Fitting an antibody to a thioredoxin family protein

A lone lysine sits among the acidic side chains of a mostly helical patch on our target, a thioredoxin family protein from Planctomycetota. The same patch offers methionine, proline and phenylalanine, so a binder meets both charged and greasy surfaces.

The target sequence: MKNGGTSTCCPPTTHPPGGAGLHDEYDEPVQAAPSRSGLPRLVELGSTTCIPCQMMKPILEELTIEYDGRLVVEFVDVHREPKKAERFNIHVIPTQVFLDADGKELFRHEGFFPKEDILAKWAELGFDFAQR

The starting antibody Fv: VH: QVQLTESGPGLVAPSQSLSITCTVSGFSLTTSFIHWVRQPPGKGLEWLVVIRPDGDTYYNSALKSRLSISKDNSKSQVFLKMNSLQTDDTAMYYCARRPSEKYWGQGTTLTVSS VL: DIELTQSPATLSVTPGDSVSLSCRASQSVNMQLHWYQQKSHESPRLLIKYVMMSESGIPSRFSGSGSGTDFTLSINSVETEDFGMYFCQQVGLRQYTFGGGTKLEIK

Co-folded model of the target and the binder:
């Protein structure tokens, strides 16, 4: 039995078994630098060649435009910025990391994540993006 | 269990206004998107409007001047209003939930006739 | 606004045939396109999301493909339960436009 499409892409971000292999039991939320704007951030870690990452691109563009001034949307290319990407301790791409304004990780999702799912997750985390 | 149920007046005269209610259960309107979609008899689906968790709304541009949507999160109800009804507004009206999983109500029929 | 044109309007087939249903957009919708099935007297059922991602519980004989403006729903070995209406929907740019539908009917 086959399903259509894949939600993840695994270019060379595989963790070694001994070090980062604690993902399932001991992974801790990432603490990033506080947001300069005082806004929550959605960080996509991916590449320009990964098919699920390419599917994320128009979603990230729409969120950037629609939520300007309310949510910072950032893309980190794991090949071009490997040290920055490493700070997020990811296992696959694409990965979306949801950060509060203080840079604390609130949630992460692996694979393709549709726009309405992203917005529903922010609402579940207690963020109200209503226009003022 | 997720459930959506539409209720409305059934029969309305031309030029009048419509109010249809979508009552939901098994999930919260504070974290969900509710869409309205209609289907005239024997015809295709027409998207009408969405209300987002935060209350922002987006309308089908062809119908925007006649439509409004609102919700009451505490009552788990979403309200669709349409003004200046015409006979070609006769249709089955559905509410549907998103995000990733998609649930539809059974629909409620509106007939616009003198 | 984005328009979606589905073809053919009606497709008459015998159970066991393999078929393709077309959806063409008036402008690029990228990969933001869904496919629905609607049987008589039922609410629409989501089959395929984002061109090619099968919704949970959908038979593997359904598959989607395409990009840009041209999209296809394929059904390998149509079964009697598959007859009904099929609609594409684009879901980007805060527009949720449906195509006009293709009726899949028994020959």
């Amino acid at each position: 039995m086959k399903n259509g499409g894949t939600s993840t892409c695994c270019p060379p971000t595989t963790h070694p078994p001994g070090g980062a292999g604690l993902h399932d039991e001991y992974d801790e939320p990432v603490q990033a630098a506080p947001s300069r704007s005082g806004l929550p951030r959605l960080v996509e870690l991916g590449s320009t060649t990964c098919i699920p990452c390419q599917m994320m691109k128009p979603i990230l563009e729409e969120l950037t435009i629609e939520y300007d001034g309310r949510l910072v949307v950032e893309f980190v290319d794991v090949h071009r910025e490997p040290k920055k990407a490493e700070r997020f301790n990811i296992h696959v791409i694409p990965t979306q990391v949801f950060l509060d304004a203080d840079g604390k990780e609130l949630f992460r999702h692996e694979g393709f994540f549709p726009k309405e799912d992203i917005l529903a997750k922010w609402a579940e985390l207690g963020f109200d993006f209503a226009q003022r | 269990q997720v459930q959506l149920t539409e209720s409305g007046p059934g029969l309305v005269a031309p030029s009048q206004s419509l109010s249809i209610t979508c009552t939901v259960s098994g999930f919260s309107l504070t974290t969900s998107f509710i869409h309205w979609v209609r289907q005239p008899p024997g015809k295709g689906l027409e998207w009408l409007v969405v209300i987002r968790p935060d209350g922002d709304t987006y309308y089908n541009s062809a119908l925007k001047s006649r439509l409004s949507i609102s919700k009451d999160n505490s009552k788990s109800q979403v309200f669709l209003k349409m003004n200046s009804l015409q006979t070609d507004d006769t249709a089955m009206y559905y509410c549907a939930r998103r995000p990733s999983e998609k649930y539809w109500g059974q629909g409620t029929t509106l007939t616009v006739s003198s | 606004d984005i328009e979606l044109t589905q073809s053919p309007a009606t497709l008459s087939v015998t159970p066991g045939d393999s078929v393709s249903l077309s959806c063409r957009a008036s402008q690029s919708v990228n990969m933001q396109l869904h496919w629905y099935q609607q049987k008589s007297h039922e609410s629409p059922r989501l089959l395929i999301k984002y061109v090619m991602m099968s919704e949970s519980g959908i038979p593997s004989r359904f598959s989607g493909s395409g990009s840009g403006t041209d999209f296809t729903l394929s059904i390998n070995s149509v079964e009697t339960e598959d007859f009904g209406m099929y609609f594409c929907q684009q879901v980007g740019l805060r527009q949720y436009t449906f195509g006009g539908g293709t009726k899949l009917e028994i020959k």

Binder residues carry HC for the heavy chain or LC for the light chain, and all others belong to the target. Numbering is sequential along each chain. Every structure and outcome here is a computed estimate, plausible but never measured.

That lysine is K115. At the start, HC R52 lies near it, forming a salt bridge with E66 and a hydrogen bond to Y67. LC R94 also pairs with E66, HC D56 with R70, and HC R98 with E116. HC F33 rests against E116 and L119, and LC Y50 against F112 and P114.

The first mutant, HC F33->L/R98->L/S100->R with LC S54->P, comes out far behind in the prediction. It has no reliable pose, so only the old contacts offer clues. Losing both the ring and the positive charge beside E116 may hurt, but the edits cannot be judged separately.

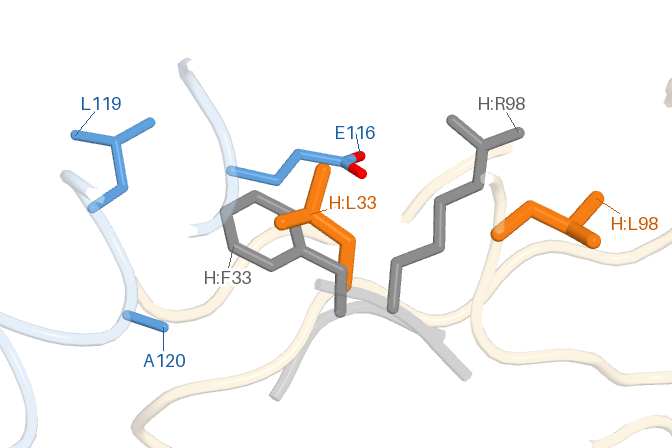
HC F33->L/R98->L laid onto the earlier pose near E116, L119 and A120, with old side chains gray, new ones orange and target residues blue. Only one of the repeated predictions is pictured each time, with dashes for its possible hydrogen bonds; only those that persist from model to model count as bonds in the text.

HC D54->E comes out ahead of the starting design. In CDR-H2, the aspartate lay against F129 and A130, close to the like charge of D128. Glutamate keeps that packing, no longer crowds D128, and reaches Y67 to pack and hydrogen bond. One extra methylene seems to put the same charge in a better place. This mutant becomes the current lead.

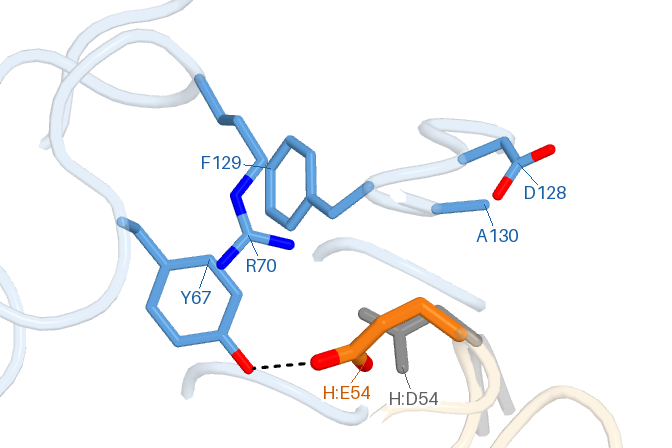
HC D54->E with target Y67, R70, D128, F129 and A130.

HC P99->Q, in CDR-H3, finishes level with the current lead. Proline sat against E116, D117 and A120, which glutamine only grazes. The backbone of HC S100 gains a hydrogen bond to D117, while HC H35 and HC R98 lose contacts with E116. These changes may cancel, and the edit is set aside.

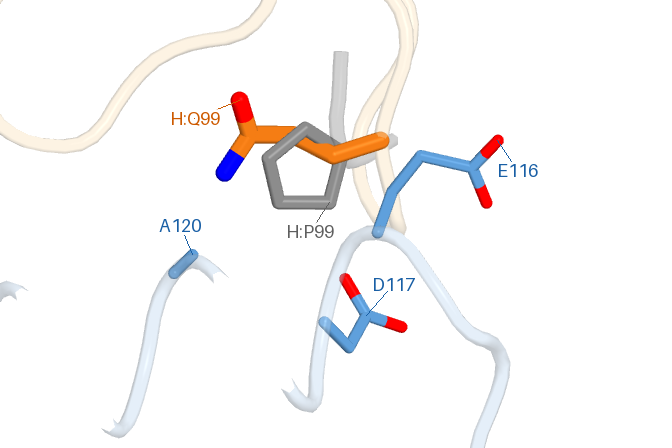
HC P99->Q beside target E116, D117 and A120.

Combining HC F33->L with LC N30->L/Q32->W/S54->L puts the design far behind, with no dependable pose. HC F33 had covered E116 and L119, LC N30 had met P58, and LC Q32 had skimmed P58, I59 and E62. The lost ring or the bulky tryptophan could be responsible, but neither is isolated.

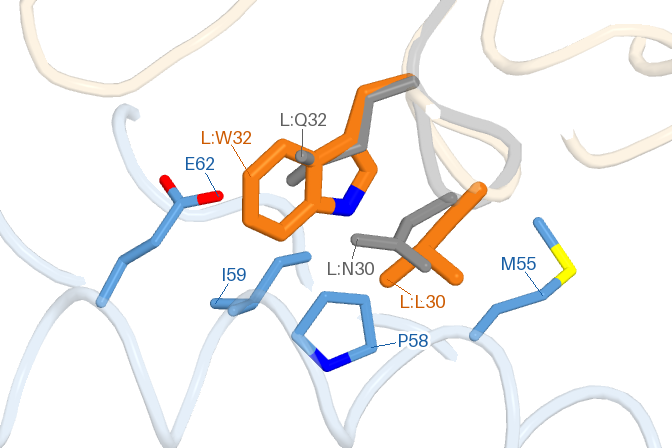
LC N30->L/Q32->W laid onto the earlier pose near target M55, P58, I59 and E62.

HC R52->H falls far behind in the prediction. Histidine, shorter and mostly neutral, gives up the salt bridge to E66 and the hydrogen bond to Y67. Its CDR-H2 neighbors change too: HC E54 lets go of Y67, and HC D56 of R70. Despite some new contacts elsewhere, arginine's reach and charge appear important to this loop's polar network.

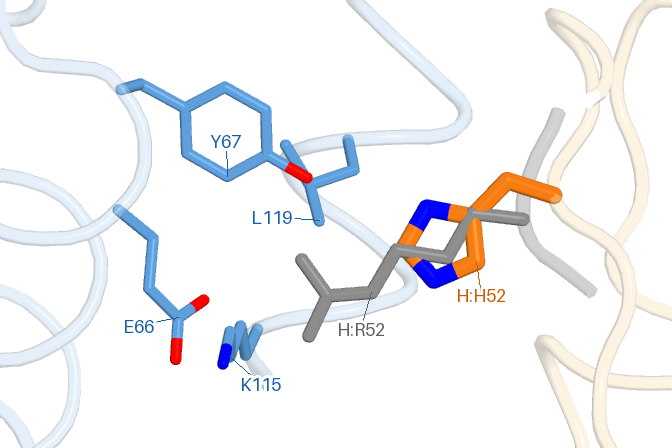
HC R52->H among target E66, Y67, K115 and L119.

LC S54->L makes no real difference. This CDR-L2 serine had no lasting contact, and leucine merely brushes G4, so the position seems peripheral. LC M31 picks up packing on M55, but the current lead stands.

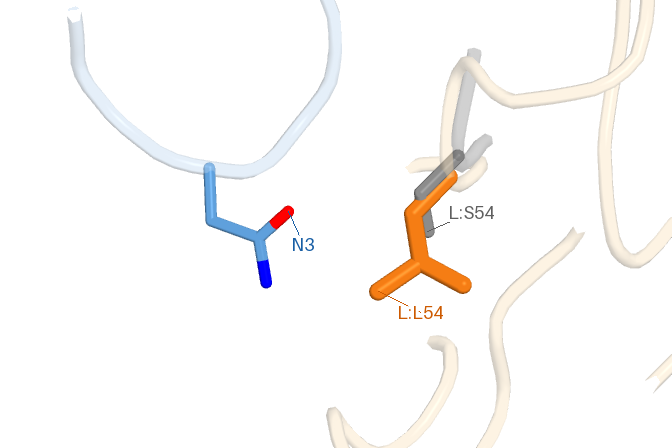
LC S54->L with target N3.

HC R98->W/P99->Q with LC M31->F/L93->G comes out ahead in the prediction. In CDR-L1, phenylalanine settles against Q54 and M55, where methionine had no steady hold. In CDR-L3, glycine gives up leucine's packing on E62 but keeps the backbone hydrogen bond to it and adds one to K115, perhaps through greater flexibility.

The new CDR-H3 side chains touch the target only lightly. HC S100 now hydrogen bonds to D117 and LC Y50 reaches M55, while HC H35 loses E116 and LC M53 loses F112. HC P99->Q was neutral alone, and no single edit can claim the gain. All four are carried forward in the current lead.

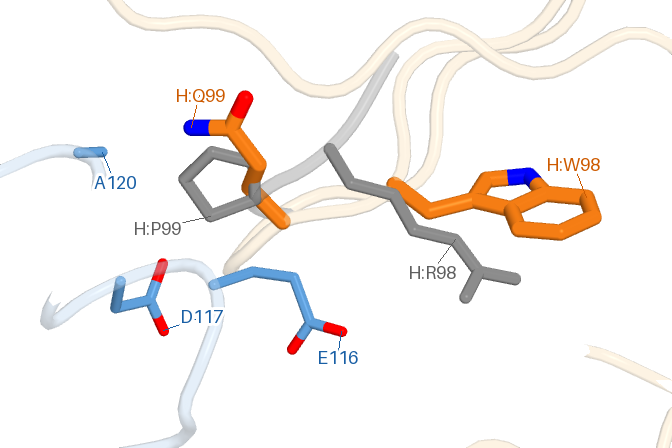
HC R98->W/P99->Q beside target E116, D117 and A120.

With HC T31->I/F33->R and LC G93->I/R94->K, the design lands far behind. It cannot be placed with confidence. The edits disturb residues that met A123 and E124, covered E116 and L119, bonded to E62 and K115, and paired with E66. Arginine in place of a ring near K115 is one suspect, and a stiff, branched residue in place of glycine is another.

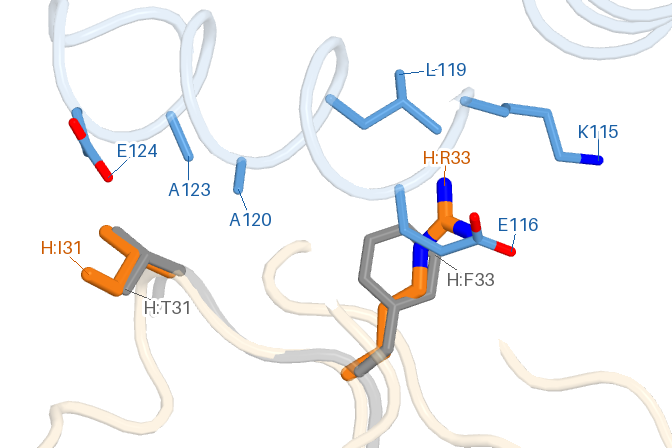
HC T31->I/F33->R laid onto the earlier pose near target K115, E116, L119, A120, A123 and E124.

LC Y96->P comes out behind the current lead. The CDR-L3 tyrosine donated a hydrogen bond to E116, which proline cannot do. HC H35 takes up a bond to E116, but HC E54 loses Y67 and HC D56 trades R70 for A130 and Q131. The cost may therefore extend into the heavy chain.

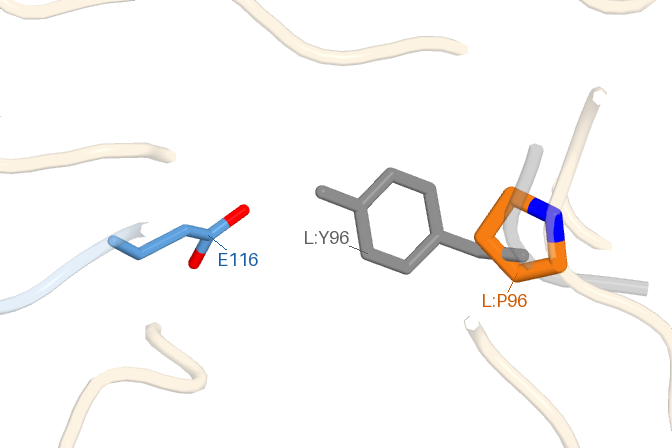
LC Y96->P with target E116.

HC T31->A leaves the prediction about where it was and is not kept. Threonine in CDR-H1 leaned on A123 and E124, whereas alanine meets A120. Either small side chain seems to suit this alanine-rich stretch of helix.

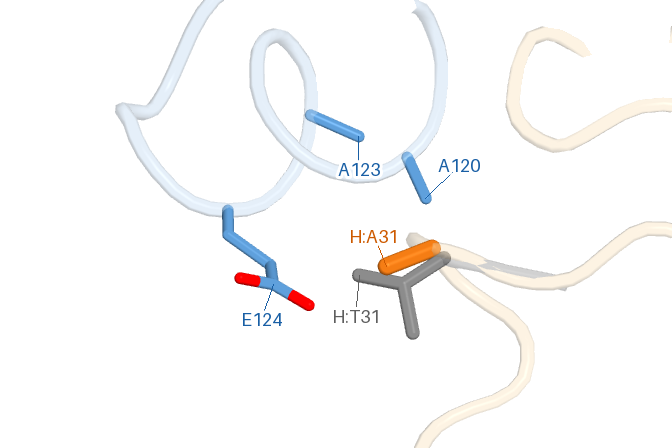
HC T31->A beside target A120, A123 and E124.

The mutant carrying HC R52->W and LC N30->Y/Y50->L/R94->T trails by a wide margin. No trustworthy pose emerges. Both arginines that paired with E66 are gone, a plausible cause given the histidine result at HC R52, though the changes facing P58, M55, F112 and P114 could also contribute.

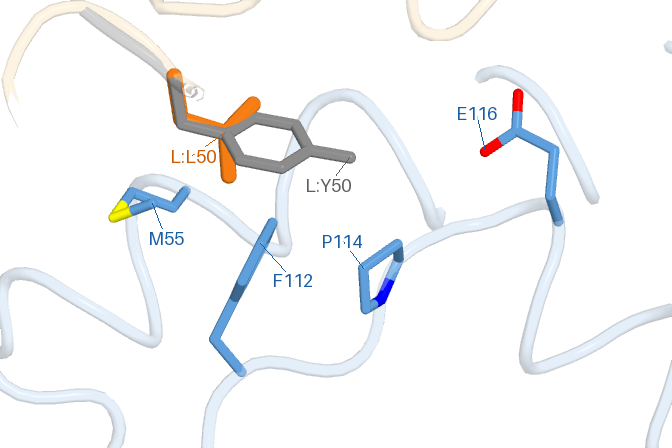
LC Y50->L laid onto the earlier pose near target M55, F112, P114 and E116.

LC Y96->R ties with the current lead. A salt bridge to E116 replaces the hydrogen bond, but the new positive charge sits close to K115, which may offset the benefit. Taken with the proline result, this suggests the position needs a partner for E116, charged or not. Tyrosine stays.

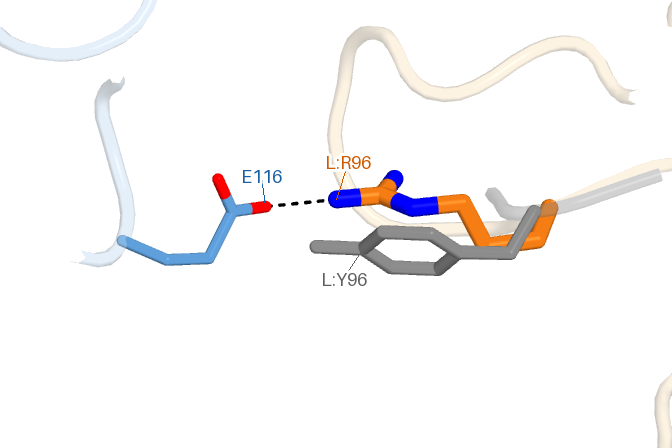
LC Y96->R with target E116.

HC F33->S/R52->Y plus LC G92->Y/G93->Y ends up far behind in the prediction. HC S33 hardly reaches E116, and HC Y52 turns to K115 and L119, leaving E66 and Y67. Both light chain tyrosines press on E62, and LC Y93 also meets I65, but the backbone bonds of LC G93 disappear. The added packing apparently cannot replace what is lost.

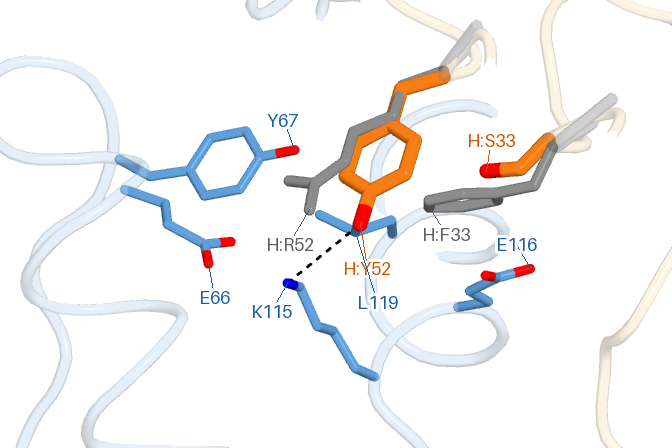
HC F33->S/R52->Y among target E66, Y67, K115, E116 and L119.

LC Y50->M comes out neither ahead nor behind. Methionine at this CDR-L2 position holds M55 and F112 but drops P114, while LC M53 regains F112. A ring seems optional here, and the current lead is unchanged.

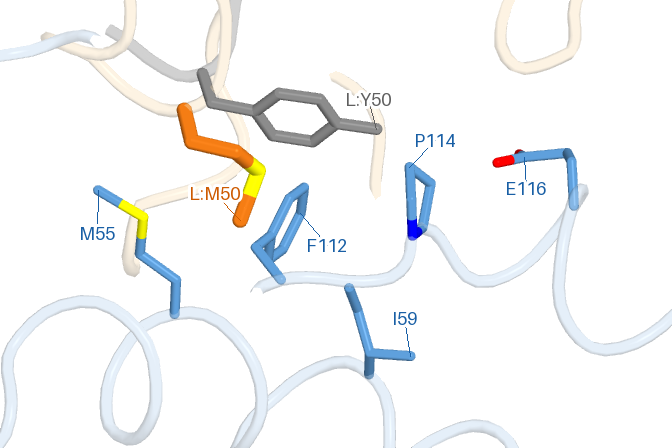
LC Y50->M near target M55, I59, F112, P114 and E116.

LC Y50->F also draws level. Phenylalanine preserves the packing on M55, F112 and P114, and LC M53 again meets F112. The hydroxyl appears to add little, but removing it brings no gain, so tyrosine remains.

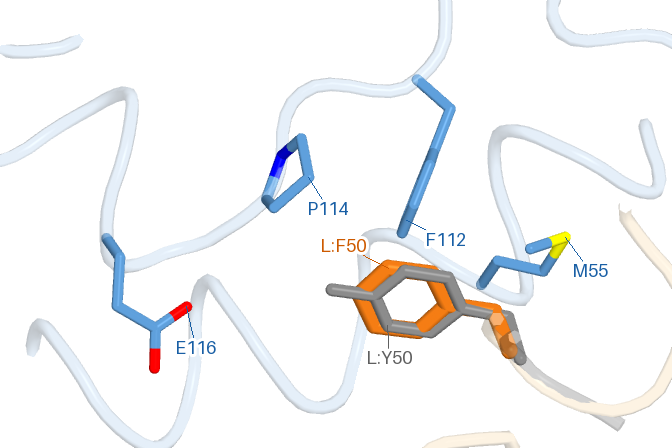
LC Y50->F near target M55, F112, P114 and E116.

The best design overall carries HC D54->E/R98->W/P99->Q and LC M31->F/L93->G. It comes out far ahead of the start in the prediction, with a confidently modelled interface.

Its sequence: VH: QVQLTESGPGLVAPSQSLSITCTVSGFSLTTSFIHWVRQPPGKGLEWLVVIRPEGDTYYNSALKSRLSISKDNSKSQVFLKMNSLQTDDTAMYYCARWQSEKYWGQGTTLTVSS VL: DIELTQSPATLSVTPGDSVSLSCRASQSVNFQLHWYQQKSHESPRLLIKYVMMSESGIPSRFSGSGSGTDFTLSINSVETEDFGMYFCQQVGGRQYTFGGGTKLEIK

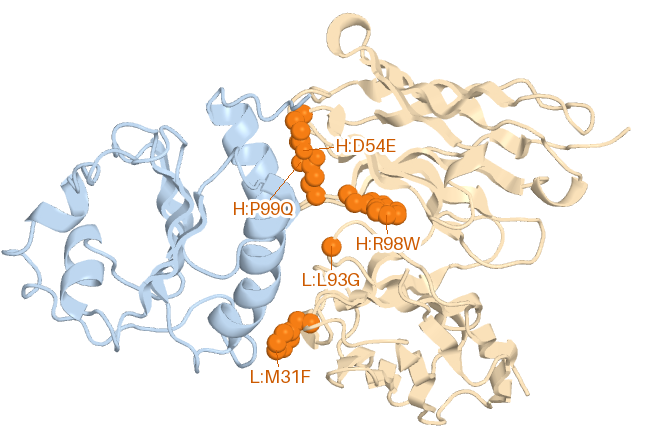
The final complex, with the target pale blue, the binder pale orange and side chains that differ from the start as orange spheres.

For this target, the predictions favor a polar network around E66, Y67 and R70. The clearest evidence supports the long, positive HC R52 and the extended acid HC E54, with HC D56 and LC R94 supplying further salt bridges. They also favor a hydrogen bond donor facing E116, either tyrosine or arginine at LC position 96.

Around that network, the preferred design sets hydrophobic side chains against the target: HC F33 on L119, LC F31 on M55, and tyrosine, phenylalanine or methionine at LC position 50 on F112. LC G93 offers its backbone to E62 and K115, and HC S100 bonds to D117. The cases for HC F33, LC F31 and LC G93 rest on combined edits only. The predictions argue against replacing HC R52, putting proline at LC position 96 and, more tentatively, removing the ring of HC F33 or filling the CDR-L3 glycine positions with bulky side chains.